Q: What surface of the target, the probable chemoreceptor glutamine deamidase CheD from bacteria, does this 93-residue minibinder cover?

A: It covers a patch made largely of loops, with nonpolar side chains bordered by charged ones. All structures and binding effects here are computed, and none is measured.

Q: The target sequence is MGATRTQGQELRTLALGSCVALIMMDPKARCIAMVHVVLPESSIDPARSQKKPGHFADTAVPALLGEMKKLGSDNVGKGMIIKLVGGANVMDPNNTFNIGKRNALAIKKALWKFGMGPRAEDIGGRISRSVSVDVDTGKVKITSPGRDGWEL

The starting binder, our first reference, is QPPENLTYEDIDDDGRAVLIDPDGREVRRYTDALAARNAEEREAFRRKVRELRREVRRHRDDPDAALAAVLRLSDDPEVMNILLFFAEILAAQ

Predicted complex (target, then binder):
Amino acid sequence: MGATRTQGQELRTLALGSCVALIMMDPKARCIAMVHVVLPESSIDPARSQKKPGHFADTAVPALLGEMKKLGSDNVGKGMIIKLVGGANVMDPNNTFNIGKRNALAIKKALWKFGMGPRAEDIGGRISRSVSVDVDTGKVKITSPGRDGWEL
Amino acid sequence: QPPENLTYEDIDDDGRAVLIDPDGREVRRYTDALAARNAEEREAFRRKVRELRREVRRHRDDPDAALAAVLRLSDDPEVMNILLFFAEILAAQ
């Protein structure tokens, strides 16, 4: 989980499969935050969720909002730009875990409790994604092996 | 979708997470996030995958308990991404 308002910085995470990058941007406060959501529910490991709330969709949303607040964002539910990246089903042909879909749905449910939703998303499919967020421009760039990069 | 007869390999000698068919040919590159890591770190990761295989088998009727093992094996999001990739494949066996 990272957050910044420092000019010239970016936030980056690599090789998202079924995990979801939850991105928050406040253009008024000129800050960004990103968290790498691994699992949909903190009940899977309650002790871990206390130490690493960003790893679970239900605890990650309030945790990331807390990081934005530390940087001076008070724009919860208004003007907060939310983007989601990842949530693929690369190798789960029987949907035994269905982690990607569960993560994406759980994040949206948790955002809805704060009156928020994604402005844009690049979710699903069968590809891995790496993502970066530029603090100066708010541009979200996505790359995947064997493809040209694109912007969200 | 992977072919039915693919066998799962941990990490190749270049630190890539790959899916290998029964003939030893690379079928899909999932990520090369470990490619810059040294041989000791790659072997440590292979031990984590072997432990994950045991946890997936132990909890075949409780997928979420199996996934909690990923969190116990690493705090590194890149490593957890790759471990989730392996957990998904191992559960399909």
């Amino acid at each position: 989980m990272g957050a910044t308002r420092t000019q010239g910085q970016e936030l980056r995470t690599l090789a998202l499969g079924s995990c979801v990058a939850l991105i928050m941007m406040d253009p008024k406060a000129r800050c960004i935050a990103m968290v790498h959501v691994v699992l949909p529910e903190s009940s899977i490991d309650p002790a871990r969720s206390q130490k690493k709330p960003g790893h679970f969709a239900d605890t990650a949303v309030p945790a990331l909002l807390g990081e934005m607040k530390k940087l001076g964002s008070d724009n919860v539910g208004k003007g907060m730009i939310i983007k989601l990246v990842g949530g693929a089903n690369v190798m789960d042909p029987n949907n035994t875990f269905n982690i990607g879909k569960r993560n994406a749905l759980a994040i949206k449910k948790a955002l809805w409790k704060f009156g928020m939703g994604p402005r844009a998303e690049d979710i699903g499919g069968r590809i891995s994604r790496s993502v970066s967020v530029d603090v100066d421009t708010g541009k979200v760039k996505i790359t995947s092996p064997g493809r040209d990069g694109w912007e969200l | 979708q992977p072919p039915e007869n693919l066998t799962y390999e941990d990490i190749d000698d270049d630190g890539r997470a790959v899916l290998i068919d029964p003939d030893g040919r690379e079928v899909r590159r999932y990520t090369d996030a470990l490619a810059a890591r040294n041989a000791e770190e790659r072997e440590a990761f292979r031990r984590k995958v072997r432990e994950l295989r045991r946890e997936v088998r132990r909890h075949r009727d409780d997928p979420d308990a199996a996934l909690a093992a990923v969190l116990r094996l690493s705090d590194d999001p890149e490593v957890m991404n790759i471990l989730l990739f392996f957990a998904e494949i191992l559960a399909a066996q």

In the binder's second helix, Ala68 grazes target Ile44, and in its third, Leu84 rests on target Val38. Does p.Ala68Ile + p.Leu84Val gain or lose predicted affinity?

A: Neither, so the reference stays. The binder shifts, with Ile68 meeting target Leu39, Asp45 and Phe56, and Val84 meeting Cys19. Other contacts with target Phe97 and Leu39 disappear, perhaps offsetting the gains.

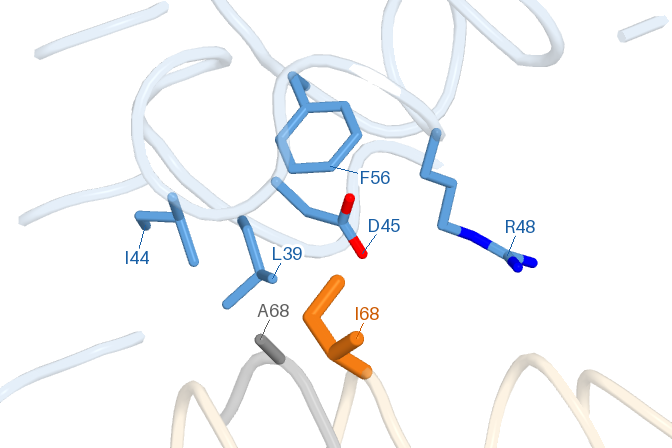
The p.Ala68Ile site with target Leu39, Asp45 and Phe56, showing the old side chain in gray, the new in orange and target residues in blue. Here and below, any dashes link polar atoms that lie close in one sampled model; the text counts only contacts that most of the models share.

Q: Binder loop residue Thr31 brushes target Ala15, as Ala68 does Ile44. Would p.Thr31Trp + p.Ala68Asp disrupt binding?

A: Yes, predicted binding weakens, and the mutant cannot be placed reliably. Tryptophan may be too bulky, or aspartate may be repelled by target Asp45.

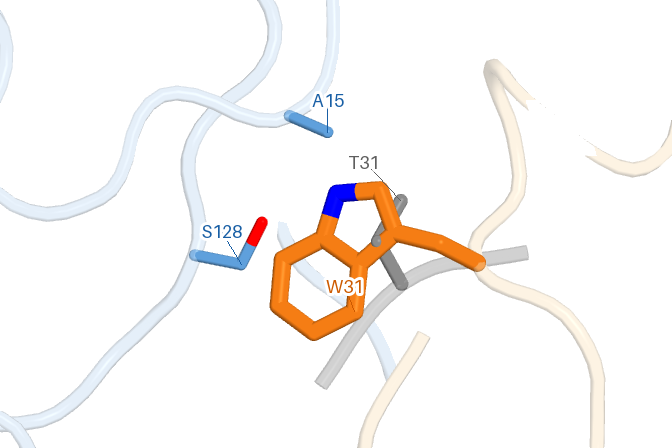
The p.Thr31Trp site with target Ala15 and Ser128.

Q: In the binder's third helix, Ala87 skims target Phe97 and Ala92 lies against Pro93. Should p.Ala87Lys + p.Ala92Lys bind worse than the reference?

A: Yes, it is expected to bind worse. Its position on the target is uncertain, but long, charged side chains plausibly fit poorly against these nonpolar rings.

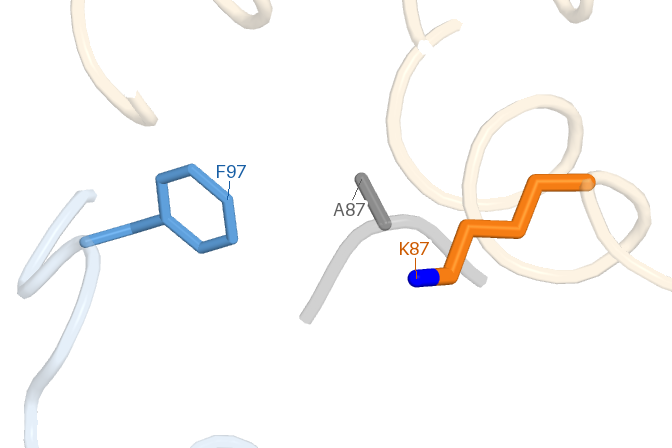
The p.Ala87Lys mutation laid onto the earlier pose, with target Phe97.

Q: In the binder's second helix, Asp64 touches target Ile44 and forms a salt bridge with Arg102. Leu71 contacts target Val38, Leu39, Arg48 and Phe56. Does p.Asp64Ala + p.Leu71Phe raise, lower or preserve binding?

A: It lowers predicted binding, and no dependable arrangement emerges. Alanine cannot form the salt bridge and phenylalanine may crowd its site, so either could be responsible.

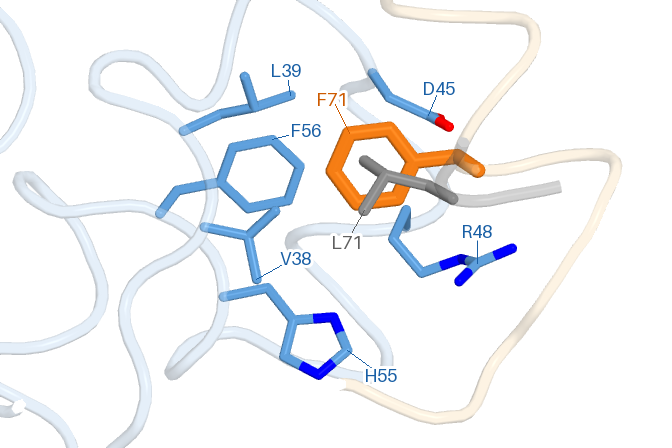
The p.Leu71Phe site with target Val38, Leu39, Arg48 and Phe56.

Q: Binder loop residue Pro22 has no lasting target contact, while Leu71 has that packing plus a backbone hydrogen bond to target Arg48. Does p.Pro22Glu + p.Leu71Pro gain or lose affinity?

A: It gains greatly in the predictions and becomes the reference. Pro71 keeps the hydrogen bond and trades target Val38 for Asp45. Binder Glu78 now bonds to the target's Leu14 backbone, and Leu84 reaches Ile99. A compact ring near the helix end may seat the binder better, though Glu22, still without contacts, could contribute.

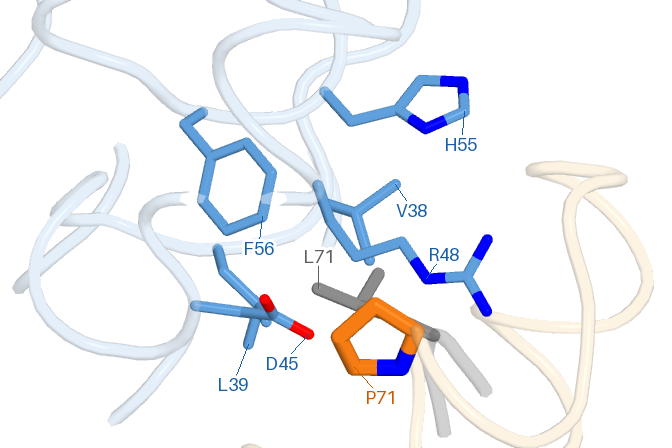
The p.Leu71Pro site with target Leu39, Asp45, Arg48 and Phe56.

Q: Arg16, in the binder's second strand, makes no regular contact with the target. Would p.Arg16Tyr disrupt binding?

A: Yes, severely, in the predictions. Tyr16 makes none either, yet contacts with target Leu14, Ala15 and Val90 vanish elsewhere. Local contacts do not explain this; arginine may support the binder's fold.

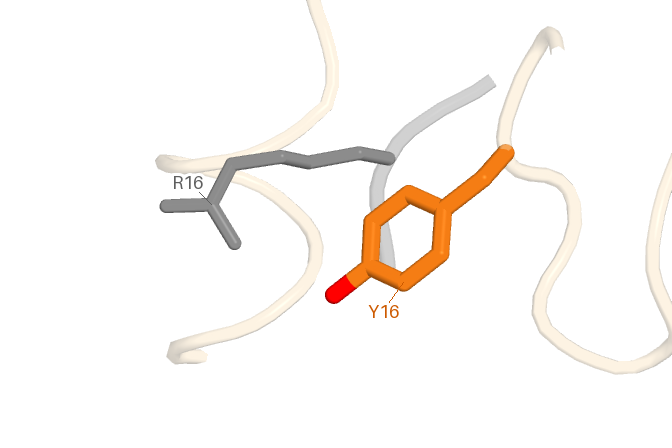
The p.Arg16Tyr site, with no target residue close enough to draw.

Q: Binder Ala87 now rests on target Phe97, and Glu88 touches Met91 and the similarly charged Asp92. Should p.Ala87Ser + p.Glu88Gln bind worse?

A: Yes, it is predicted to bind far worse. Gln88 removes the like-charge pairing and hydrogen-bonds to target Ser18, but Ser87 only grazes Phe97 and Ile99. Poorer nonpolar packing is a possible cause, though neither mutation is isolated.

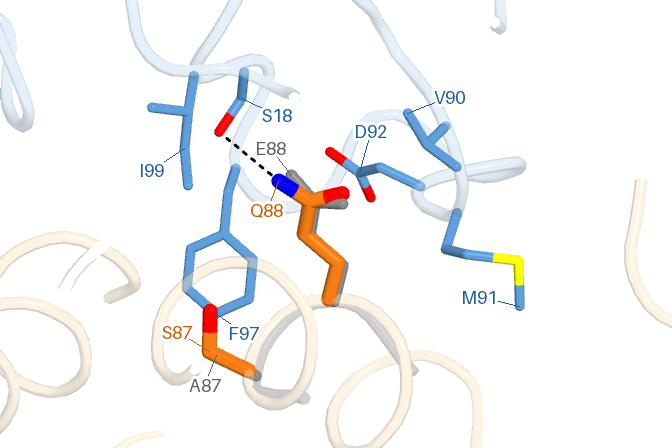
The p.Ala87Ser + p.Glu88Gln sites with target Ser18, Met91, Asp92 and Phe97.

Q: Binder loop residue Pro2 has no persistent target contact, and Leu19, in the second strand, brushes target Met91. What does p.Pro2Val + p.Leu19Met do to binding?

A: It lowers predicted binding. Neither new residue engages the target steadily, and contacts with target Leu14, Ala15 and Val90 are lost, suggesting an indirect effect.

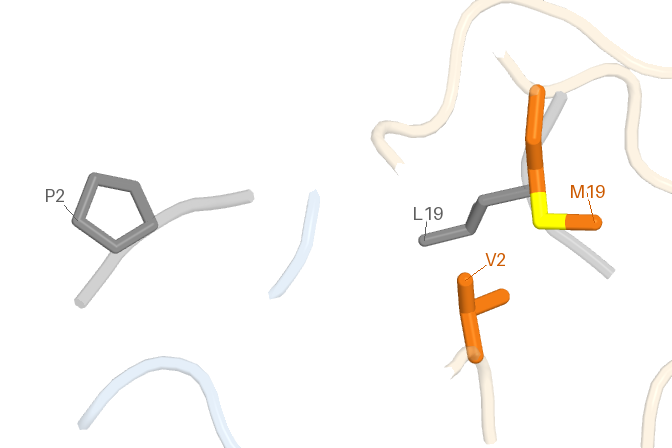
The p.Pro2Val + p.Leu19Met sites, with the old binder laid onto the new pose and no target residue close enough to draw.

Q: Asn81, in the binder's third helix, hydrogen-bonds to the backbone of target Ala15 and Gly17 and touches Ala15 and Cys19. Does p.Asn81Ser gain or lose affinity?

A: It gains predicted affinity and becomes the reference. Ser81 keeps the Ala15 bond and both packing partners but gives up Gly17. A smaller polar side chain probably fits more easily against this loop.

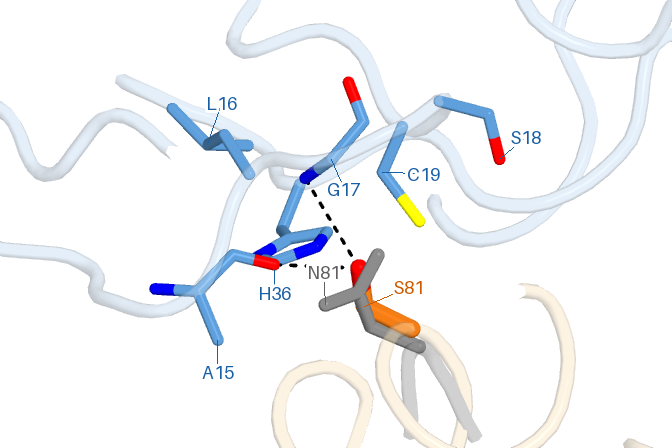
The p.Asn81Ser site with target Ala15, Gly17 and Cys19.

Q: Binder Asp64 pairs with target Arg102 and touches Ile44, but also lies near the negative Glu41. Would p.Asp64Asn disrupt binding?

A: Yes, computed binding falls sharply. Asn64 keeps Ile44, but the salt bridge becomes a hydrogen bond. With shape nearly unchanged, attraction to Arg102 appears to outweigh repulsion from Glu41.

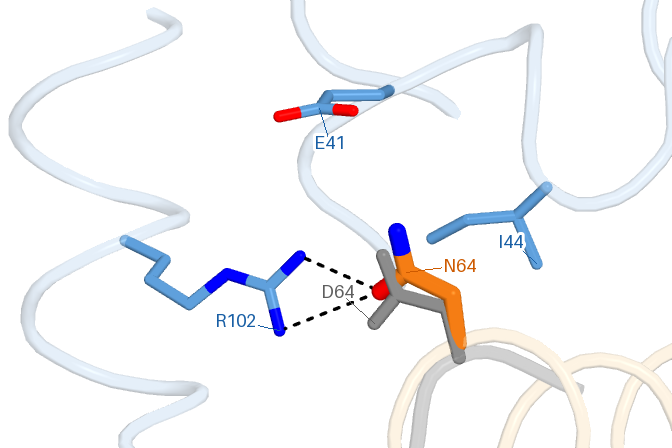
The p.Asp64Asn site with target Glu41, Ile44 and Arg102.

Q: Glu9, in the binder's first strand, lacks a stable target contact, while Ala87 sits against target Phe97. Should p.Glu9Asp + p.Ala87Asn bind worse?

A: Yes, much worse, by prediction. Asp9 also lacks contacts, and Asn87 just skims target Phe97 and Ile99. Every polar replacement at 87 so far accompanies a loss, suggesting a nonpolar site, although each has a partner mutation.

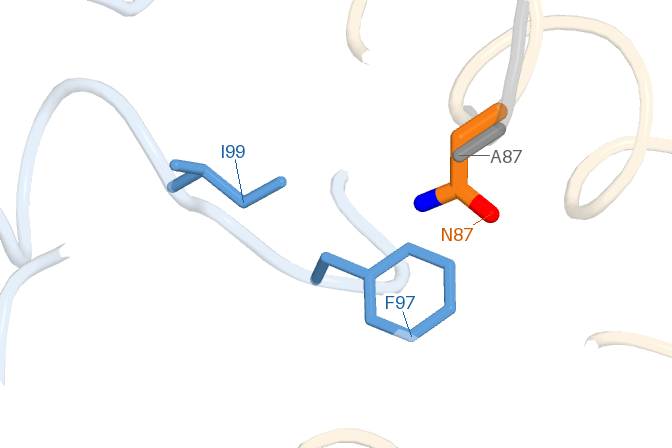
The p.Ala87Asn site with target Phe97 and Ile99.

Q: Binder Leu84 nestles against target Val38, Leu39 and Ile99. Does p.Leu84Phe raise, lower or preserve binding?

A: It lowers predicted binding substantially. Phe84 keeps those partners and adds Cys19, while binder Pro71 loses target Asp45. The ring may overfill the site, whereas the smaller valine seems tolerated in the earlier pairing with Ile68.

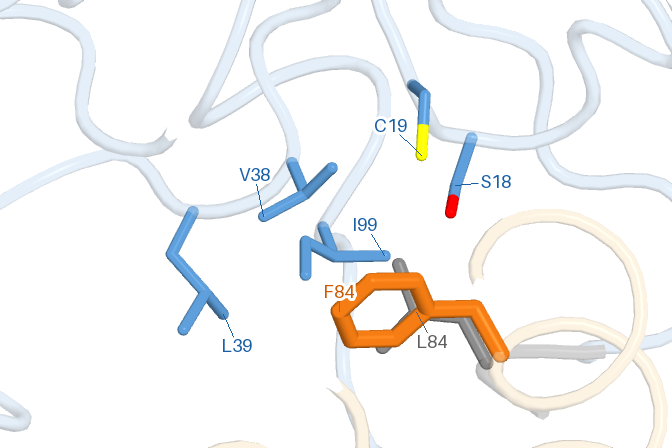
The p.Leu84Phe site with target Cys19, Val38, Leu39 and Ile99.

Q: Binder loop residue Leu6 has no consistent target contact, and Glu88 lies against target Asp92. Does p.Leu6Trp + p.Glu88His gain or lose affinity?

A: It loses predicted affinity. Trp6 finds no partner, while His88 touches target Met91, Asp92 and Phe97. Binder Leu84 loses Ile99 and Ile89 loses Met91, so histidine may unsettle its neighbours. Again, removing this negative charge brings no evident benefit.

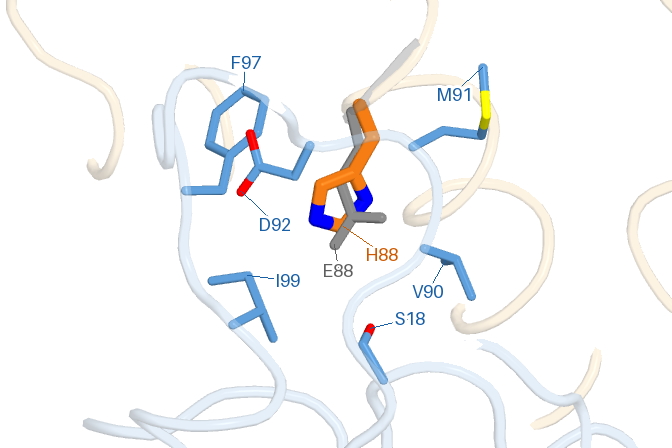
The p.Glu88His site with target Met91, Asp92 and Phe97.

Q: Binder Leu67, in the second helix, contacts target Leu39, Phe97 and Ile99. Met80, in the third, contacts Val38 and His55. Would p.Leu67Gly + p.Met80Arg disrupt binding?

A: Yes, predicted binding drops steeply, and the placement becomes uncertain. Glycine removes a nonpolar side chain and may loosen the helix, while arginine may bury a charge.

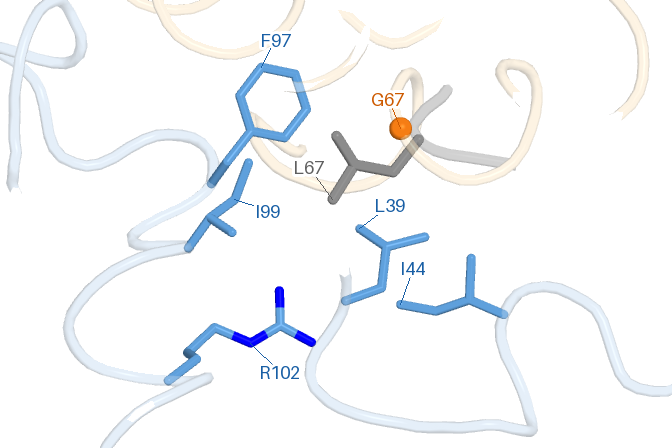
The p.Leu67Gly mutation laid onto the earlier pose, with target Leu39, Phe97 and Ile99.

Q: Arg29, in the binder's third strand, has no regular target contact, and Phe85, in the third helix, leans on target Val90. Should p.Arg29Ala + p.Phe85Leu bind worse?

A: No, it is predicted to bind better and becomes the reference. Leu85 touches both target Val90 and Met91, and Ala29 grazes Pro145. Leucine may follow the loop's contour better, but either mutation could supply the gain.

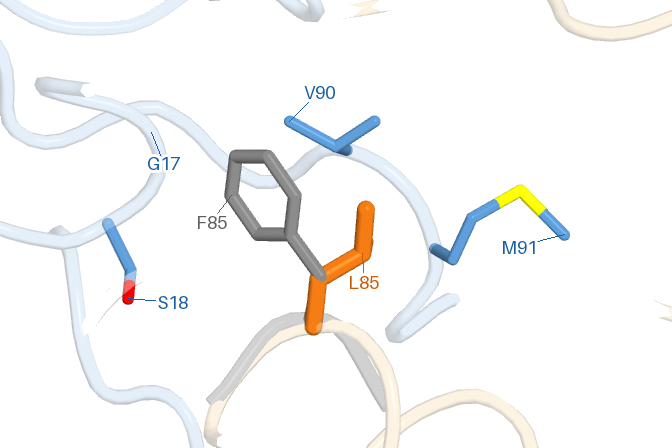
The p.Phe85Leu site with target Val90 and Met91.

Q: Binder Met80 rests on target Val38 and His55, while Phe86, in the same helix, has no lasting target contact. What does p.Met80Gln + p.Phe86Val do to binding?

A: It lowers predicted binding greatly. Gln80 keeps Val38 and hydrogen-bonds to His55, and Val86 has no steady target partner. The bond may not repay the loss of methionine's nonpolar packing, or valine may weaken the binder's fold.

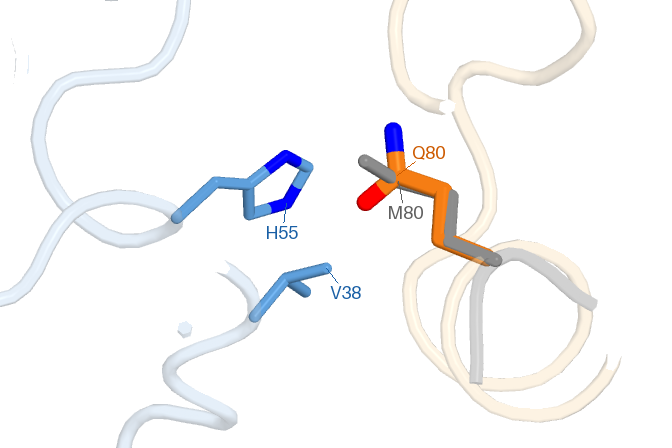
The p.Met80Gln site with target Val38 and His55.

Q: Which design is best overall?

A: The one carrying p.Pro22Glu + p.Arg29Ala + p.Leu71Pro + p.Asn81Ser + p.Phe85Leu. It is predicted to bind far better than the start, with a confidently modelled interface.

Its sequence is QPPENLTYEDIDDDGRAVLIDEDGREVRAYTDALAARNAEEREAFRRKVRELRREVRRHRDDPDAALAAVPRLSDDPEVMSILLLFAEILAAQ

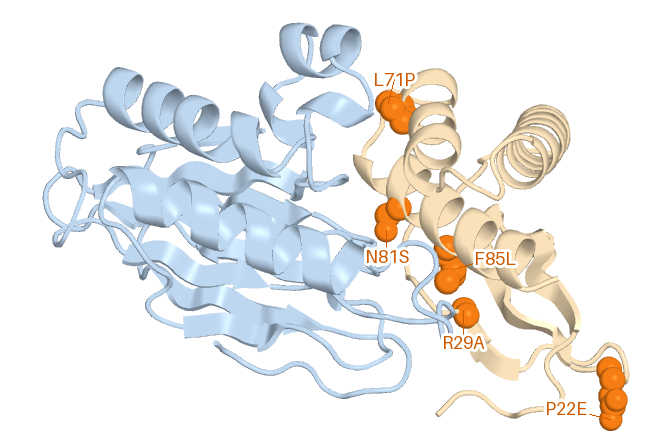
The final complex, with the target in pale blue, the binder in pale orange and side chains that differ from the start as orange spheres.

Q: What does this target want from a binder?

A: The predictions favor closely fitting nonpolar side chains: binder Leu67, Met80, Leu84 and Ala87 over target Val38, Leu39, Phe97 and Ile99, Leu85 against Val90 and Met91, and compact Pro71 beside Arg48. Around these, they favor small, polar Ser81 at the target's Ala15 backbone and negative Asp64 opposite Arg102. Binder Asp75 also pairs with Arg48, and Glu78 bonds to the Leu14 backbone, though neither is varied.

Most clearly, they disfavor neutralizing position 64, putting phenylalanine at 84, and replacing Arg16 with tyrosine despite its lack of target contacts. On weaker evidence from paired mutations, they also disfavor polar residues at 80 and 87, glycine at 67, and replacing Glu88.